Q: The target is a bacterial GatB/YqeY domain-containing protein: MFDQIQNDMKTALKNGEKIKANTLRLLISKLKNKAIEVGSSLDEKQILQVIQKTAKQHKESIRMYKDGNREDLVKQEQAELDIVEEYLPSMMSEEEVNTVVESIIQETGATTMADFGKVMPQVMKKGAGKIDGSIAQSILKSKLS

The starting design is an 84-residue minibinder: SYPFALAVVADPNATPGEIEMAKKLLGSYIDDNDAQIDVKLKRLVLLKEAGKKDSDPEVKKIIAEIYQLVAQLSENTNLLIQLQ

Structure prediction before any mutation:
């Protein structure tokens, strides 16, 4: 995956795709810095974690620019987010996460917040990396309280 | 030279020939940055496998060198993007 991102940046640069080339340049820098921190080549999980964090930062910026009525910056930031998200697996919608949470509640017989620590890991495992933990936590808390 | 490439990036009146030369120079610096990062990161991995810790002076030095090279690579790529 890291080699693919590097090759895609070089291709974007050759094709004059400035926004894509710059977005991937910054992502590659974050990945290289992460490799320094861990003292080894990154595995796929570590690469996805850096990409997921980067996407979250873009989403936070979009929210801030919307609050400031800066739709010009929202548009630019969204284009960058779209590029970064191409490397992430498709995430489940809130409705899909709700279905998984209900399934695990039914399987475990969970009824109260005392069961949260038992149910939450099973929800995340069932999602196979496609469930946003904050969405799952919010839904599970709502159902068990 | 690198000072030449910097001057061309900063010059709104740079000629097409100057721009093409600056692109070639930046491409060469980018390739050199990448090669040095790869060599030094492999050395860092070997130091860690030998049991050296982040507090070790040799480990600290190579970490600092790699961070500097990553920053240089990123900036040189940014300059090349500006010339496209």
């Amino acid at each position: 995956m890291f080699d693919q991102i590097q090759n895609d940046m070089k291709t974007a640069l050759k094709n004059g795709e400035k926004i894509k080339a710059n977005t991937l340049r910054l992502l590659i820098s974050k990945l290289k810095n992460k490799a320094i921190e861990v003292g080894s080549s990154l595995d796929e999980k570590q690469i996805l974690q850096v990409i997921q964090k980067t996407a979250k930062q873009h989403k936070e910026s979009i929210r801030m620019y919307k609050d400031g009525n800066r739709e010009d910056l929202v548009k630019q930031e969204q284009a960058e987010l779209d590029i970064v998200e191409e490397y992430l697996p498709s995430m489940m919608s809130e409705e899909e996460v709700n279905t998984v949470v209900e399934s695990i509640i039914q399987e475990t017989g969970a009824t109260t917040m005392a069961d949260f620590g038992k149910v939450m890991p099973q929800v995340m495992k069932k999602g196979a990396g496609k469930i946003d933990g904050s969405i799952a936590q919010s839904i599970l808390k709502s159902k068990l309280s | 030279s690198y000072p030449f490439a910097l001057a061309v990036v900063a010059d709104p009146n740079a000629t097409p020939g100057e721009i093409e030369m600056a692109k070639k120079l930046l491409g060469s610096y980018i390739d050199d940055n990448d090669a040095q990062i790869d060599v030094k990161l492999k050395r860092l991995v070997l130091l860690k496998e030998a049991g050296k810790k982040d507090s070790d002076p040799e480990v600290k030095k190579i970490i600092a060198e790699i961070y500097q090279l990553v920053a240089q690579l990123s900036e040189n790529t940014n300059l090349l993007i500006q010339l496209q």

Where do they meet?

A: The binder's second and third helices lie against a mostly helical surface, running from target Leu13 past Arg25 to Ile36 and the loop beyond. All structures and binding outcomes here are computed, not measured.

Q: Binder Ile63, in the third helix, rests against target Ile36. Does binding rise after I63K?

A: Yes, predicted binding rises sharply, and this variant becomes the current lead. Lys63 still touches target Ile36 and adds a hydrogen bond to the backbone of target Glu37. Binder Leu44 gains target Ile36, while binder Leu41 and Val45 lose target Ala35 and Ser40, respectively. Lysine probably suits this spot because its carbon chain packs while its amine reaches a carbonyl at the target helix's end.

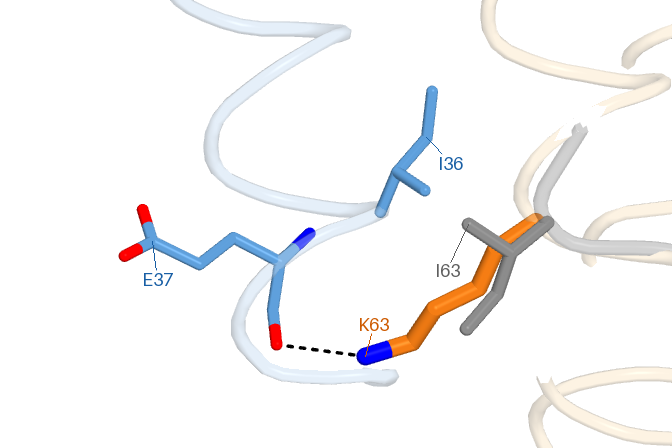
I63K beside target Ile36 and Glu37, with the old side chain gray, the new one orange and target residues blue. These views use one predicted model apiece and draw its polar contacts as dashes; some don't hold up in repeat predictions, and the text doesn't count them.

Q: Binder Leu44, in the second helix, touches target Ile36 and Gly39, and binder Leu80, in the third, touches target Leu13. Do L44F and L80F strengthen or weaken the complex?

A: They weaken it greatly in the prediction, so the lead stands. No reliable bound arrangement emerges, leaving no contacts to interpret. Either ring might crowd the interface.

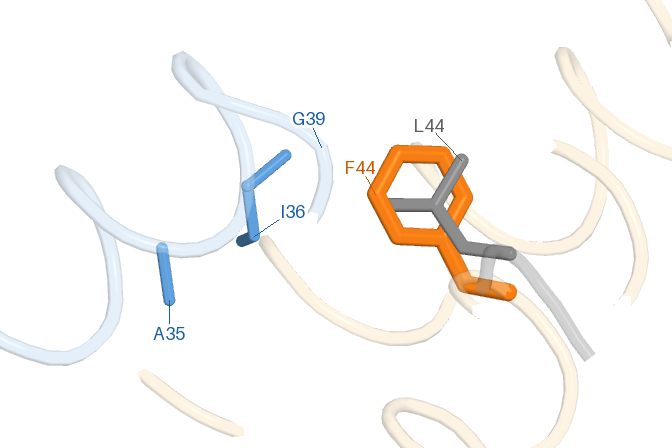
L44F with target Ala35, Ile36 and Gly39.

Q: In the third helix, binder Ile66 meets target Ile36, and binder Val70 meets target Ser29 and Lys32. Is the binder worse after I66L and V70A?

A: No, it is predicted to bind about the same, and neither is kept. Leu66 retains target Ile36, while Ala70 only grazes target Asn33 and Ile36. A smaller residue may be tolerated at 70, or the substitutions may offset each other.

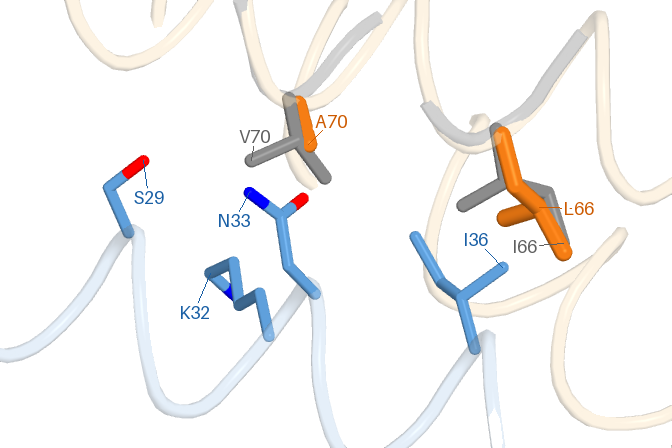
V70A and I66L with target Ser29, Lys32, Asn33 and Ile36.

Q: Further along that helix, binder Ser74 hydrogen-bonds to target Arg25 through both side chain and backbone. Does S74W favour or disfavour binding?

A: It strongly disfavours predicted binding and is dropped. Trp74 keeps the backbone bond and lies against target Arg25 and Leu26, but the side-chain bond disappears. The bulky ring probably fits poorly where a small hydroxyl sat.

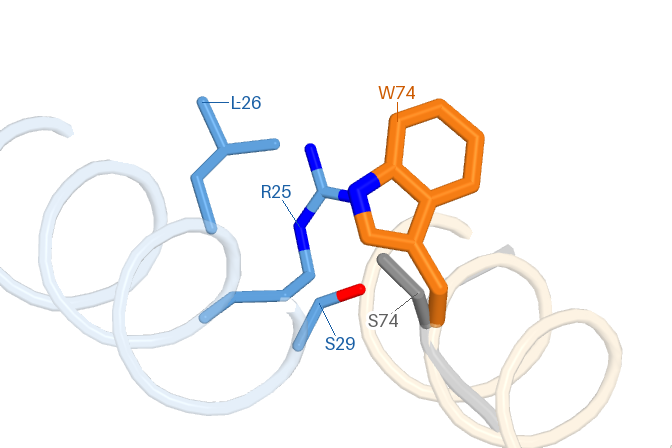
S74W with target Arg25, Leu26 and Ser29.

Q: Is binding gained or reduced with S74D and L80V, which alter those same partners of target Arg25 and Leu13?

A: Reduced, by prediction, so the lead stays. Asp74 forms a salt bridge with target Arg25 but loses the backbone bond. Val80 still touches target Leu13, though binder Gln84 no longer does, and binder Val70 loses target Ser29. Charge pairing may not replace serine's geometry, but the shorter valine could also be responsible.

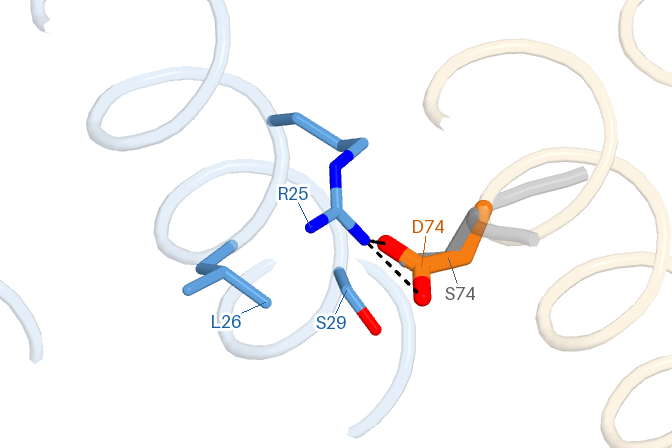
S74D with target Arg25, Leu26 and Ser29.

Q: Binder Glu49, in the second helix, has no steady target contact, and binder Asn78, in the third, leans on target Arg25. Does binding rise after E49K and N78L?

A: Yes, modelled binding rises, and both join the current lead. Lys49 also lacks a steady partner, and Leu78 stays against target Arg25. Leucine may better suit arginine's carbon chain, or the charge reversal may act indirectly; their contributions cannot be separated.

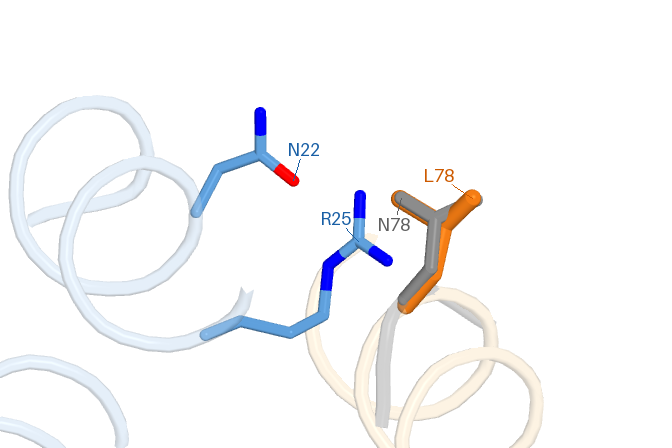
N78L with target Asn22 and Arg25.

Q: Binder Leu41, in the second helix, now touches target Ala35 and Ile36, and binder Ile66 also touches the latter. Do L41F and I66L strengthen or weaken the complex?

A: They strengthen the predicted complex, and both are carried forward. Phe41 keeps its partners and reaches target Ser40 and Ser41, while Leu66 stays on target Ile36. Binder Lys48 gains target Gly39, and binder Asp34 loses its salt bridge to target Lys32. The ring's broader coverage of the loop is a plausible reason, though Leu66 may contribute.

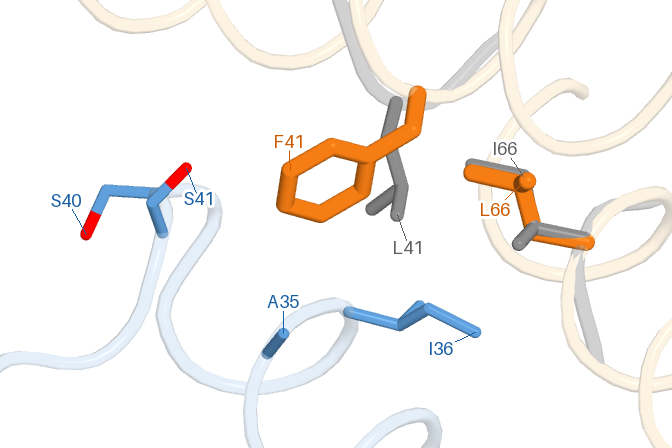
L41F and I66L with target Ala35, Ile36, Ser40 and Ser41.

Q: That leaves binder Asp34, in the second helix, just brushing target Lys32. Is the binder worse after D34I?

A: No, expected binding is about the same, and the lead is unchanged. Ile34 finds no lasting contact, suggesting that this position now contributes little.

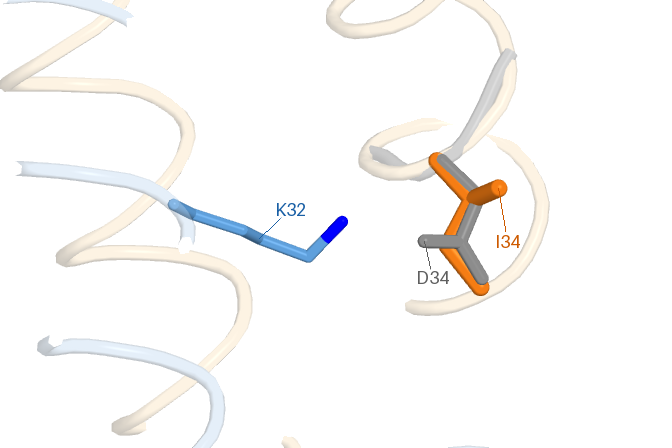
D34I with target Lys32.

Q: Binder Phe41 covers target Ala35, Ile36, Ser40 and Ser41. The binder's terminal Gln84 touches target Leu13 and makes a backbone hydrogen bond to target Lys18. Do F41I and Q84E favour or disfavour binding?

A: They disfavour computed binding and are set aside. Ile41 scarcely reaches target Ile36, and binder Lys48 loses target Gly39. Glu84 keeps target Leu13 but loses the hydrogen bond. Reduced loop coverage is a likely cost, although both ends of the interface change.

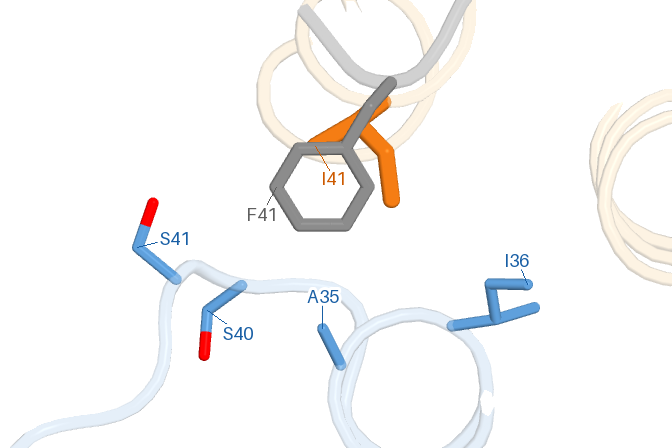
F41I with target Ala35, Ile36, Ser40 and Ser41.

Q: Binder Leu44 still sits against target Ile36 and Gly39. Is binding gained or reduced with L44F alone?

A: Neither; the prediction is essentially unchanged, and leucine stays. Phe44 keeps both partners, though binder Lys48 loses target Gly39 and binder Lys63 loses its bond to target Glu37. This points to L80F as the trouble in the earlier pair, although the lead has changed since.

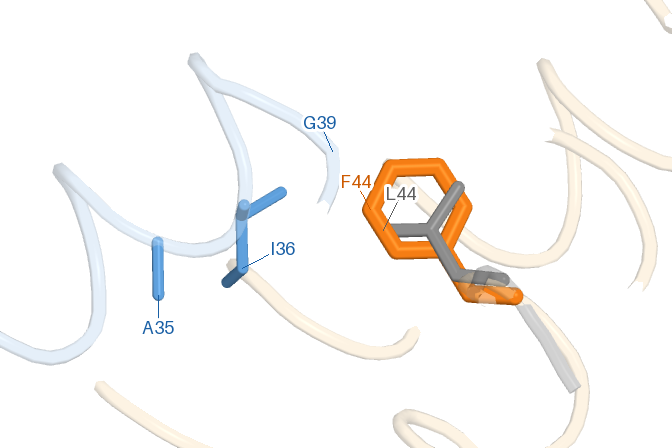
L44F with target Ala35, Ile36 and Gly39.

Q: Binder Leu78 rests on target Arg25, and binder Gln84 meets target Leu13 and Lys18. Does binding rise after L78E and Q84M?

A: No, predicted binding stays flat, and neither is adopted. Met84 preserves glutamine's contacts. Glu78 lies along target Arg25 and adds a salt bridge, but binder Ser74 loses its backbone bond to that arginine, so gain and loss may cancel.

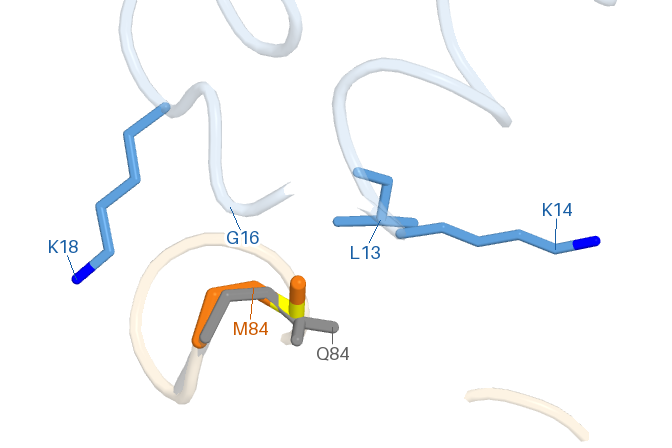
Q84M with target Leu13, Lys14, Gly16 and Lys18.

Q: Binder Lys63 touches target Ile36 and bonds to the backbone of target Glu37. Does K63R strengthen or weaken the complex?

A: It does neither in the prediction, so lysine remains. Arg63 keeps the packing and bonds to the backbones of both target residues, while binder Lys48 loses target Gly39. Either long, positive side chain seems to serve.

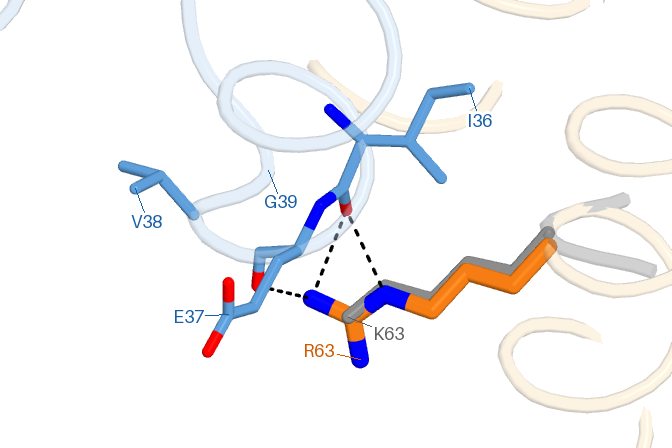
K63R with target Ile36, Glu37, Val38 and Gly39.

Q: Binder Val45, in the second helix, skims target Gly39 and Ser40. Binder Ile81, in the third, nestles among target Leu13, Lys18, Ala21 and Asn22. Is the binder worse after V45E and I81A?

A: Yes, it is predicted to bind worse, and the lead holds. Glu45 touches target Ser40 and bonds to the backbone of target Ser41, but Ala81 only grazes target Leu13 and Lys18, and binder Phe41 loses target Ile36. Removing isoleucine's bulk probably outweighs the new bond, though Glu45 might itself disturb the packing.

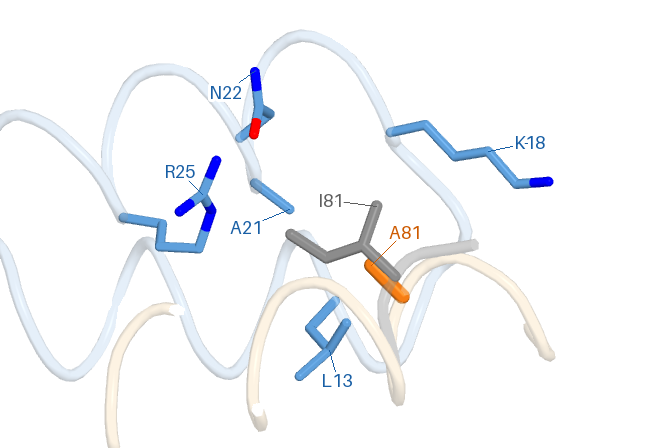
I81A with target Leu13, Lys18, Ala21, Asn22 and Arg25.

Q: Binder Lys24, in the second helix, has no stable target partner, while binder Thr77, in the third, touches target Met9 and Arg25. Do K24I and T77I favour or disfavour binding?

A: They do neither, as modelled, and are not retained. Ile24 makes no steady contact, and Ile77 keeps threonine's partners, suggesting that the hydroxyl is dispensable.

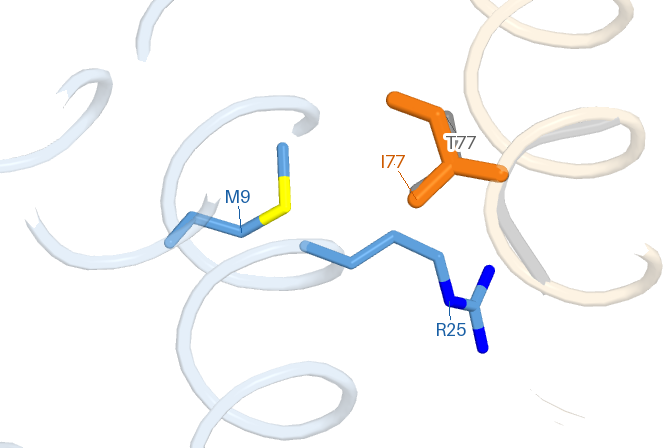
T77I with target Met9 and Arg25.

Q: Binder Leu66 contacts target Ile36, and binder Leu78 contacts target Arg25. Is binding gained or reduced with L66I and L78V?

A: Predicted binding is reduced, so both leucines stay. The new residues keep those partners, but binder Phe41 loses target Ile36 and binder Ser74 loses its backbone bond to target Arg25. Isoleucine and valine branch close to the backbone, which may shift the helix's fit; either could be responsible.

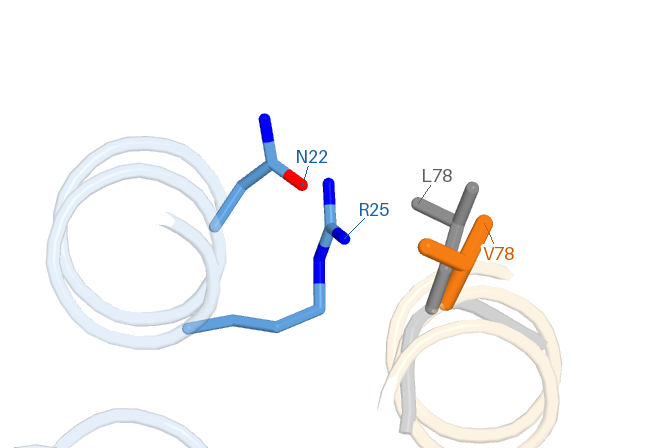
L78V with target Asn22 and Arg25.

Q: Binder Ala5, in the first helix, makes no consistent target contact, and binder Tyr67, in the third, lies against target Asn33 and Ile36. Does binding rise after A5V and Y67R?

A: No, computed binding stays level, and the lead is unchanged. Val5 gains no steady partner, and Arg67 keeps only target Ile36. Its long carbon chain may stand in for the ring.

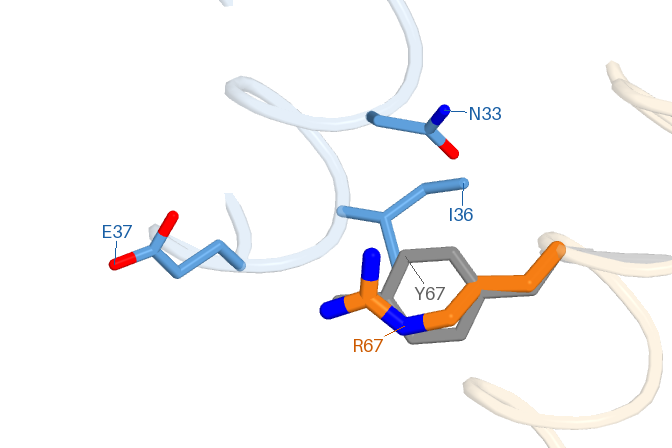
Y67R with target Asn33, Ile36 and Glu37.

Q: Binder Val70 sits against target Ser29 and Lys32, while binder Gln82, late in the third helix, hardly reaches target Lys18. Do V70H and Q82E strengthen or weaken the complex?

A: They greatly weaken the predicted complex and are dropped. His70 touches target Lys32 and Ile36, while binder Leu73 loses the former and binder Phe41 the latter. Glu82 remains marginal. Crowding by histidine seems the likelier cause, though it is not isolated.

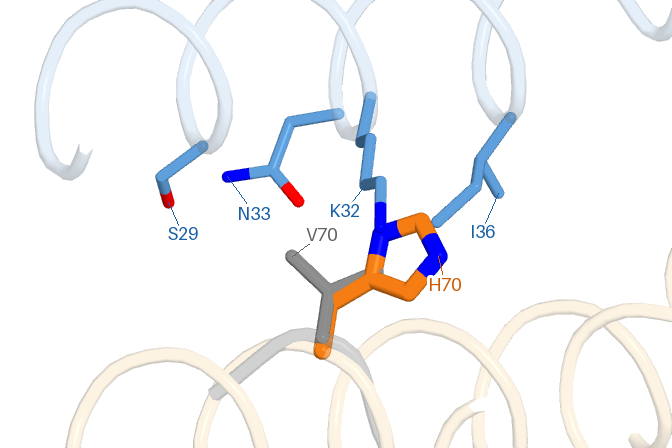
V70H with target Ser29, Lys32, Asn33 and Ile36.

Q: Which variant ranks best overall?

A: The one carrying L41F, E49K, I63K, I66L and N78L, predicted to bind far better than the start: SYPFALAVVADPNATPGEIEMAKKLLGSYIDDNDAQIDVKFKRLVLLKKAGKKDSDPEVKKIKAELYQLVAQLSENTLLLIQLQ

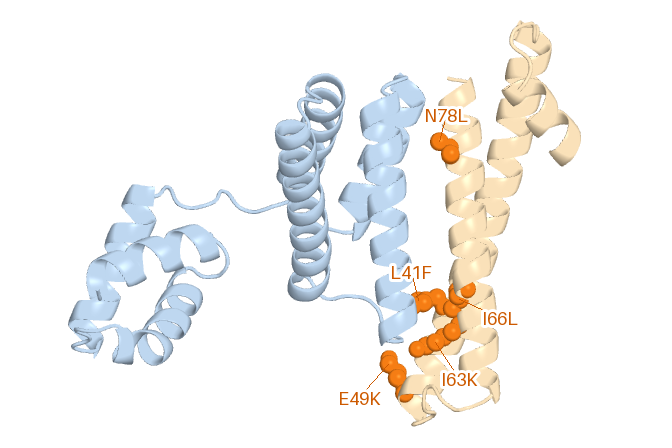
The whole final complex, with the target pale blue, the binder pale orange and side chains that differ from the start as orange spheres.

Q: What does this target want from a binder?

A: The predictions favour nonpolar packing around target Ile36, supplied by binder Phe41, Leu44, Leu66 and Tyr67, with the ring at 41 extending over the target's loop. The clearest preference is for a long, positive side chain at binder position 63, within reach of the backbone of target Glu37.

Around target Arg25, they favour a small hydrogen-bonding serine at binder position 74, threonine or isoleucine at 77 and leucine at 78, where glutamate also appears tolerated. Binder Val70 and Leu73 cover target Lys32, while the binder's aliphatic Leu80 and Ile81 cover target Leu13.

They argue against tryptophan at binder position 74. Less certainly, because these substitutions come in pairs, they discourage histidine at 70, aspartate at 74, phenylalanine or valine at 80, alanine at 81, and branching near the backbone at 41, 66 or 78. An added salt bridge or hydrogen bond brings no predicted gain in variants that give up Ser74's backbone bond or Ile81's packing.